# Nanobody variants against a Plesiomonas FMN-binding protein

The target was the pyridoxamine 5'-phosphate oxidase-related, FMN-binding protein from Plesiomonas.

Target sequence: MQLSTVAAYLADHQVMALAVQDHEGAWSAPVYYAVLDGDKLIFLSRLDSRHGQALLHHPQAAFSIYSDACQWTEIRGLQGEGQVRLLQGDARDRAKQGYLERFAFIAQDPQLLQSMNKVSWFELEISTLLWLDNQNGLGQRVAIDVKSERFKQVWNARV

Starting nanobody, numbered sequentially along the chain: EVQLVESGGGVVQPGGSLRLSCAASGFTFRFSDMAWYRQAAGIERELIASIKSSGSTDYVDSVKGRFTISRDNSENTMYLQMNSLRAEDTGLYYCARIITMFGREVYWGQGTLVTVSS

The predicted pose of the binder on its target:
């Protein structure tokens, strides 16, 4: 029950707040993401952006995914972390296919395609995922093991 | 083929008005953020007004209250109503599409000239 709610929340959102670290300290950037295999977050960024450069030198990031709520009792969201790698070759092609399935409108827009082709492909492999749902208890966070067979079954069943 | 085609520029006296139009094609206009930029001689292009796909608008201080940006999604057209024109408003006005999905990028049309002179 809770795993299917988490999987749907992860799949239904479009933007994550990415947190990275460089020599000047912490930095945050919003990025569009697509989920691959339930445990990987695919995103695109310019390699010369502050967060792009930070990830080249320190390939660990945290993230959060949430929507503003009208009522504090309705607040829910995800926070987590993982390792980031720059994608090339077959891995990039597979990620691109999944990304375009998530954001199909890009394929119909030559300027969006051009913009997408100017940036680099990153994959965050989730190592920690915490689910917050205030309707289940104020401030309580539940760890979700995205690598478990149970979660993978729930993820695959939703499609 | 993506096109942004500006029209409506011309010569006008100080205090006068002009309405600029931007006809867009080759992309889904209703989902796109759009803007007007202006370039005076010897100066970099500057953003002066923007309108999001939601209809939300923003203006730089120098044009607030005088200029109004609007859009007609059924006609794939953006407008800039310019009132109380001043000599410093003279320049080349560009229709622009703003894409932020992968980092901010701006795509301009060819521009339409506005000259404010006595």
């Amino acid at each position: 029950m809770q795993l299917s709610t988490v999987a749907a929340y992860l799949a239904d959102h479009q933007v994550m707040a990415l947190a990275v670290q460089d020599h000047e300290g912490a930095w945050s950037a919003p990025v569009y993401y697509a989920v691959l295999d339930g445990d990987k977050l695919i995103f695109l960024s310019r390699l010369d952006s502050r967060h792009g450069q930070a990830l080249l030198h320190h390939p660990q990031a945290a993230f959060s995914i949430y929507s503003d709520a009208c009522q504090w009792t309705e607040i829910r969201g995800l926070q987590g972390e993982g390792q980031v790698r720059l994608l090339q070759g077959d891995a990039r092609d597979r990620a691109k296919q999944g990304y375009l399935e998530r954001f199909a409108f890009i394929a119909q827009d030559p300027q969006l395609l051009q913009s997408m082709n100017k940036v680099s492909w990153f994959e965050l492999e989730i190592s920690t995922l915490l689910w917050l749902d205030n309707q289940n208890g104020l401030g309580q966070r539940v760890a979700i093991d995205v690598k478990s067979e149970r979660f993978k079954q729930v993820w695959n069943a939703r499609v | 083929e993506v096109q942004l085609v500006e029209s409506g520029g011309g010569v006008v006296q100080p205090g006068g008005s002009l309405r600029l139009s931007c006809a867009a094609s080759g992309f889904t206009f209703r989902f796109s953020d759009m803007a007007w930029y202006r370039q005076a001689a010897g100066i970099e292009r500057e953003l002066i007004a923007s309108i999001k796909s939601s209809g939300s608008t923003d203006y730089v201080d120098s044009v607030k209250g005088r200029f109004t940006i609007s859009r007609d999604n059924s006609e794939n057209t953006m407008y800039l109503q310019m009132n109380s024109l001043r000599a410093e408003d003279t320049g080349l006005y560009y229709c622009a599409r703003i894409i932020t999905m992968f980092g901010r990028e701006v795509y301009w049309g060819q521009g339409t000239l506005v000259t404010v002179s006595s």

All structures and rankings here were computed predictions, and nothing was measured at the bench.

## Round 1: E105D

The edit shortened E105, a residue in the binder's CDR3 that lay against target S115 and formed a salt bridge with target K118. The variant ranked higher and became the parent.

D105 kept the salt bridge, fitted against both target residues and added a hydrogen bond to S115. Nearby, binder Y107 gained hydrogen bonds to the backbone of target Q111 and S115, plus contact with Q114. The shorter acid probably let this stretch of the loop settle closer to the target helix.

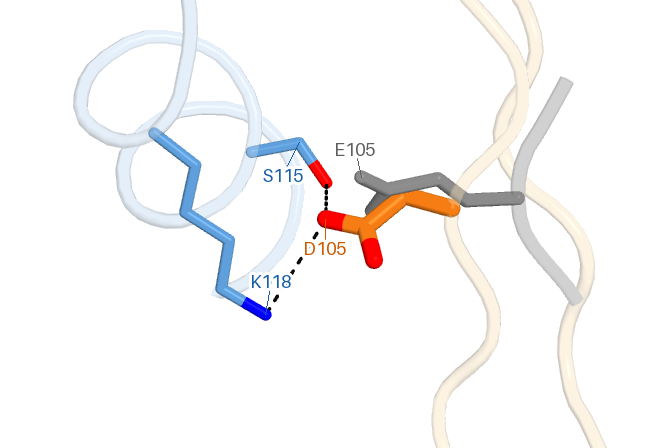
E105D beside target S115 and K118, with the old side chain gray, the new one orange and target residues blue. Only one of the repeated predictions is pictured each time, with dashes for its possible hydrogen bonds; the text counts only contacts that most of the models share.

## Round 2: G103P

Proline replaced G103 in CDR3, where the glycine had only grazed target R46. This design ranked far lower than the parent and was dropped.

It could not be placed on the target with confidence. Glycine allows backbone angles that proline forbids, so the edit may have distorted the turn that presents the neighboring binder residues M101 and F102.

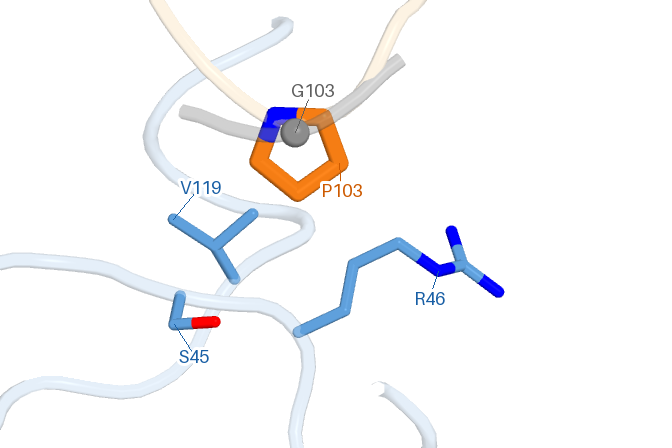
G103P with target S45, R46 and V119.

## Round 3: Y107S

Binder Y107 rested against target Q111 and Q114 and hydrogen-bonded to the backbone of Q111 and S115, as well as to the S115 side chain. With serine in its place, the design ranked far lower, and the parent stood.

No reliable pose emerged. Serine retains a hydroxyl but has neither the reach nor the broad face of tyrosine, and losing the ring likely removed an important support along the target helix.

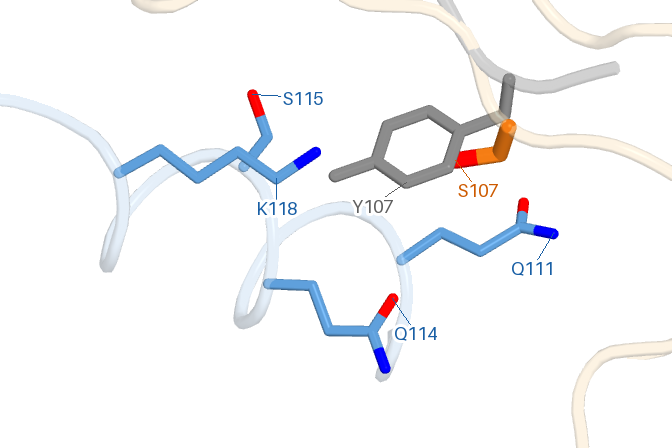
Y107S with target Q111, Q114, S115 and K118.

## Round 4: F27R

In the binder's CDR1, F27 made only glancing contact with target D109 and Q111. Changing it to arginine left the ranking about level, and the edit was not carried forward.

R27 lay against target Q108, while binder T28 gained contact with target F105 and a hydrogen bond to D109. Binder R97, however, stopped packing against target Q111. The gains and the loss may have offset each other, or these peripheral contacts may have mattered little.

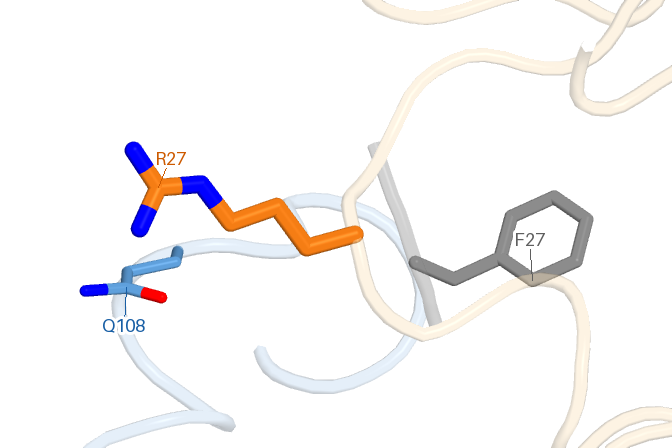
F27R near target Q108, with the old binder laid onto the new pose.

## Round 5: R97A

R97, at the base of CDR3, formed a salt bridge with target D109 and both touched and hydrogen-bonded to target Q111. Trimmed to alanine, it gave a design that ranked far lower, so the arginine stayed.

The prediction offered no dependable binding arrangement. A methyl group can neither pair with an acid nor donate a hydrogen bond, which suggests that these polar links helped anchor the loop at the start of the target helix.

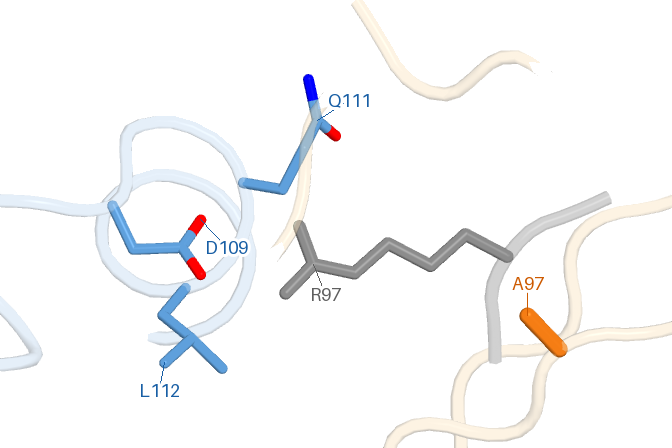
R97A with target D109, Q111 and L112.

## Round 6: R104E

This edit reversed the charge of CDR3 residue R104, which only brushed target R46. The variant ranked higher and took over as the parent, now carrying R104E+E105D.

E104 was just as marginally in contact with R46, so direct contacts did not explain the gain. Longer-range electrostatics might: a positive side chain near a target arginine had become a negative one, plausibly easing repulsion without forming a salt bridge.

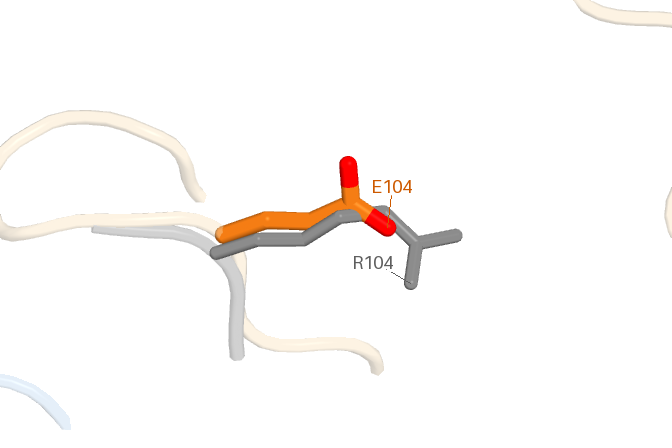
R104E, with no target residue close enough to be drawn.

## Round 7: F102I

Isoleucine was substituted for CDR3 residue F102, which nestled among target L44, Y99, I106, S115, M116 and V119. The result ranked far lower than the parent and was set aside.

Its position on the target was uncertain. This mostly hydrophobic pocket lies between a strand and helices, and a smaller side chain that branches near the backbone probably could not span it as the phenyl ring had.

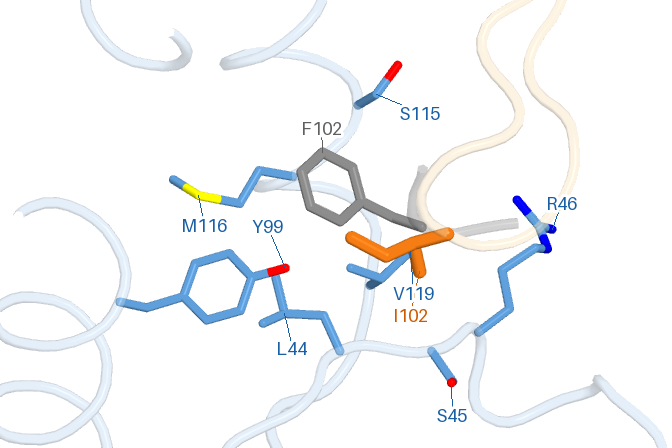
F102I laid onto the earlier design's pose, among target L44, S45, R46, Y99, S115, M116 and V119.

## Round 8: F31D

Binder F31, in CDR1, had no consistent contact with the target and was changed to aspartate. The design ranked higher, making F31D+R104E+E105D the parent.

D31 found no steady partner either, leaving the improvement unexplained by contacts. One possibility is that a small polar residue suited this loop position better than a large hydrophobic ring with no target surface to cover it.

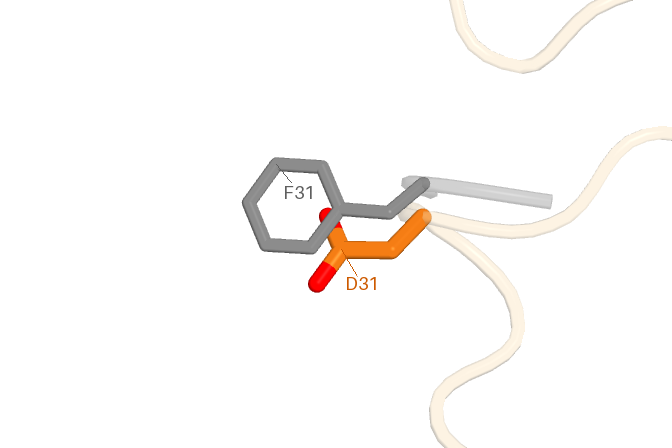
F31D, with no target residue within drawing distance.

## Round 9: I99D

Aspartate was next placed at CDR3 position 99, where isoleucine leaned on target Q111 and L112. The variant ranked far lower, and I99 was retained.

No trustworthy complex was predicted. The edit put a charge where a nonpolar side chain had met a target leucine, likely sacrificing hydrophobic contact while adding the cost of stripping water from a carboxylate.

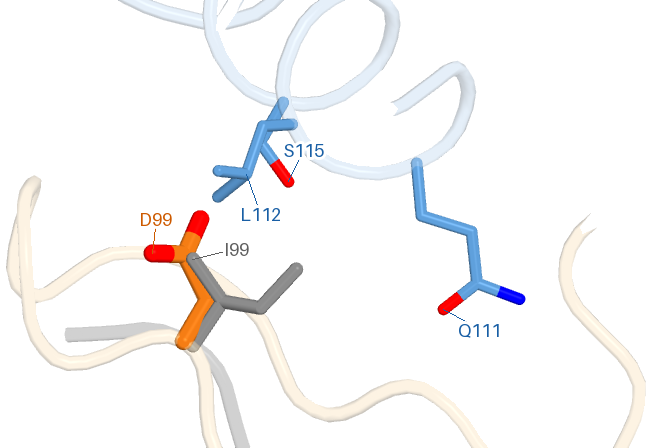
I99D with target Q111, L112 and S115.

## Round 10: R97A

R97A was tried again, on a parent that had since acquired F31D+R104E. Binder R97 still paired with target D109 and lay against Q111, hydrogen-bonding to it. Once more the alanine variant ranked far lower and was discarded.

As before, the pose was unresolved. The intervening edits apparently could not compensate for the arginine, strengthening the inference that it served as an anchor.

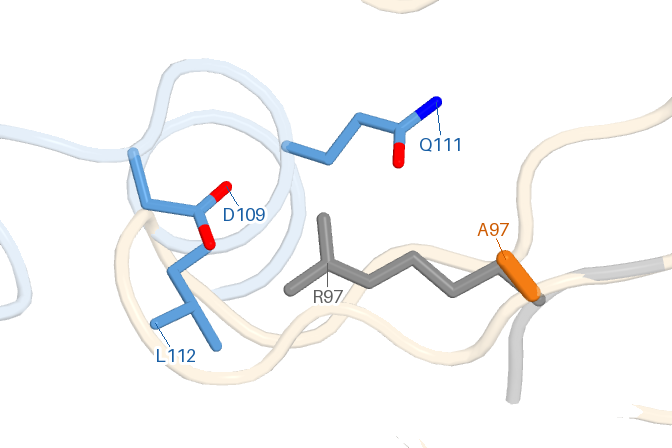
R97A laid onto the earlier design's pose, with target D109, Q111 and L112.

## Round 11: Y107F

The edit removed the hydroxyl from binder Y107, which contacted target Q111 and Q114 and made hydrogen bonds with Q111 and S115. The ranking was essentially unchanged, and the parent kept its tyrosine.

F107 lost the hydrogen bonds but lay along target Q111, Q114 and S115. Set beside the serine result, this suggested that the aromatic ring supplied most of the position's value and that the hydroxyl was dispensable.

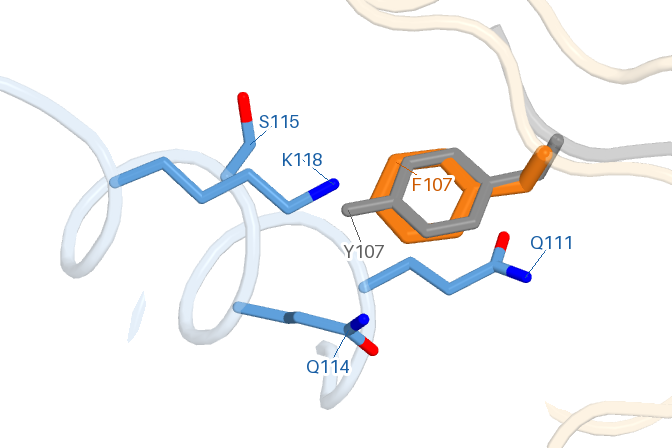
Y107F with target Q111, Q114, S115 and K118.

## Round 12: D105Q

Glutamine replaced binder D105, which sat against target S115 and K118, with a hydrogen bond to the former and a salt bridge to the latter. This variant ranked lower, so aspartate remained.

Q105 still touched both residues and hydrogen-bonded to the S115 backbone, but the salt bridge was gone. Binder Y107 also lost its hydrogen bond to the backbone of target Q111. Together with the earlier glutamate, this implied that both a negative charge and a short side chain were useful here.

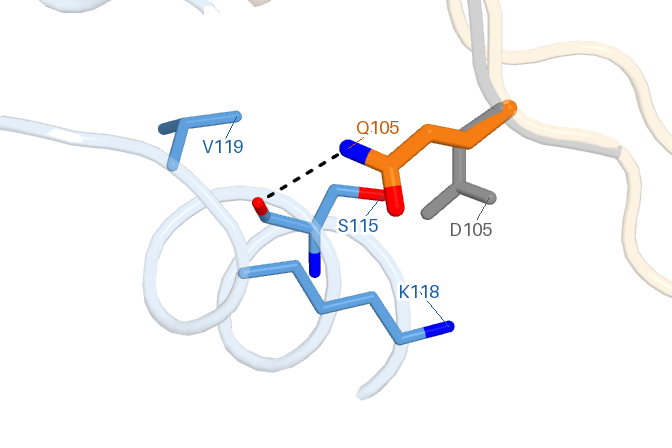
D105Q with target S115, K118 and V119.

## Round 13: D31N

Binder D31, which had no lasting contact with the target, was exchanged for its neutral counterpart, asparagine. The two designs ranked about the same, and the parent was left as it was.

N31 likewise engaged nothing steadily. The gain in round 8 therefore seemed to owe more to replacing phenylalanine with a small polar residue than to adding a negative charge.

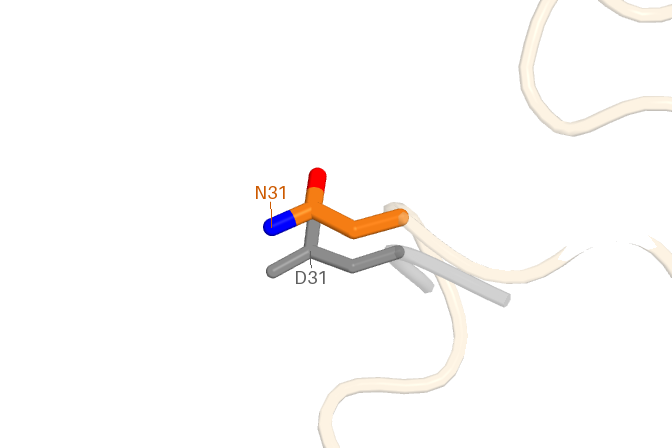
D31N, with no target residue near enough to show.

## Round 14: F102L

Leucine was tried at binder F102, whose ring was surrounded by target L44, Y99, I106, S115, M116 and V119. Far lower than the parent in rank, the variant went no further.

The prediction did not settle on a credible pose. Leucine branches farther from the backbone than isoleucine yet also fared poorly, so branching alone was an unlikely explanation. The pocket appeared to need the size or flat shape of the ring.

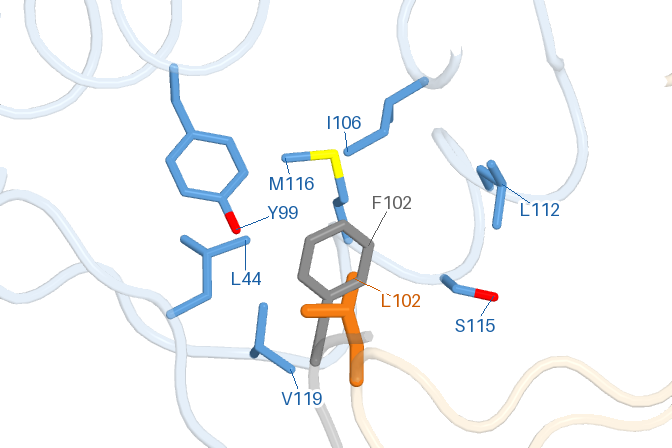
F102L among target L44, Y99, I106, L112, S115, M116 and V119.

## Round 15: Y107L

Binder Y107, still lying against target Q111 and Q114 and hydrogen-bonded to Q111 and S115, was changed to leucine. The design ranked far lower and was not kept.

L107 reached only target Q111, although binder I99 picked up contact with target S115. Since phenylalanine had been tolerated without the hydrogen bonds, the likelier cause was leucine's failure to cover the helix surface as an aromatic ring did.

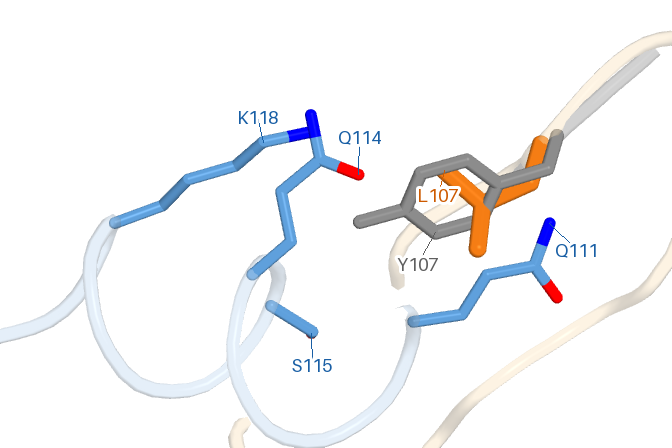
Y107L with target Q111, Q114, S115 and K118.

## The final design

The best design of the series carried F31D+R104E+E105D. It ranked far higher than the starting nanobody, and its interface was predicted with confidence.

Final sequence: EVQLVESGGGVVQPGGSLRLSCAASGFTFRDSDMAWYRQAAGIERELIASIKSSGSTDYVDSVKGRFTISRDNSENTMYLQMNSLRAEDTGLYYCARIITMFGEDVYWGQGTLVTVSS

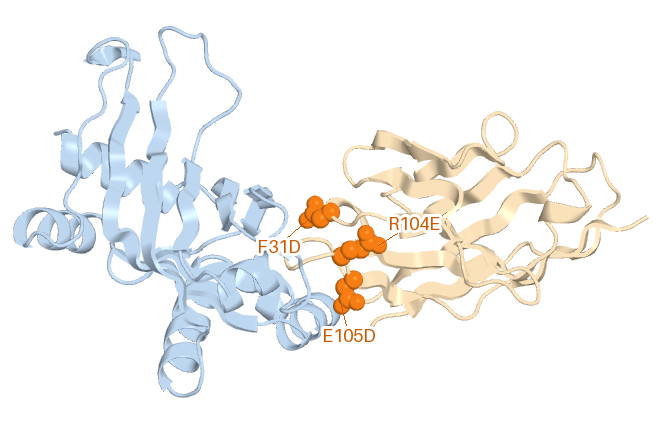
The whole final complex, with the target pale blue, the binder pale orange and side chains that differ from the start as orange spheres.

## What this target wants from a binder

The predictions favored an interface carried by CDR3. Its hydrophobic center called for phenylalanine at binder position 102, in the pocket around target L44, Y99, M116 and V119, and a nonpolar residue such as isoleucine at binder position 99, against target Q111 and L112. Binder M101 contacted target Y32, Y99, F103, F105 and I106, and framework V2 touched target Q111, but neither was varied.

Along the target stretch from D109 to K118, the preferred binder residues were arginine at 97 to pair with D109, aspartate at 105 to engage S115 and K118, and tyrosine or phenylalanine at 107 to cover the helix. Outside the main contacts, glutamate outranked arginine at binder position 104, and a small polar residue was preferred at 31, for reasons that remained uncertain.

Predicted binding suffered most when the binder lost the ring at 102 or 107, lost the arginine at 97, took an acid at 99 or had proline in place of G103. Glutamine at 105 carried a smaller penalty but was also best avoided.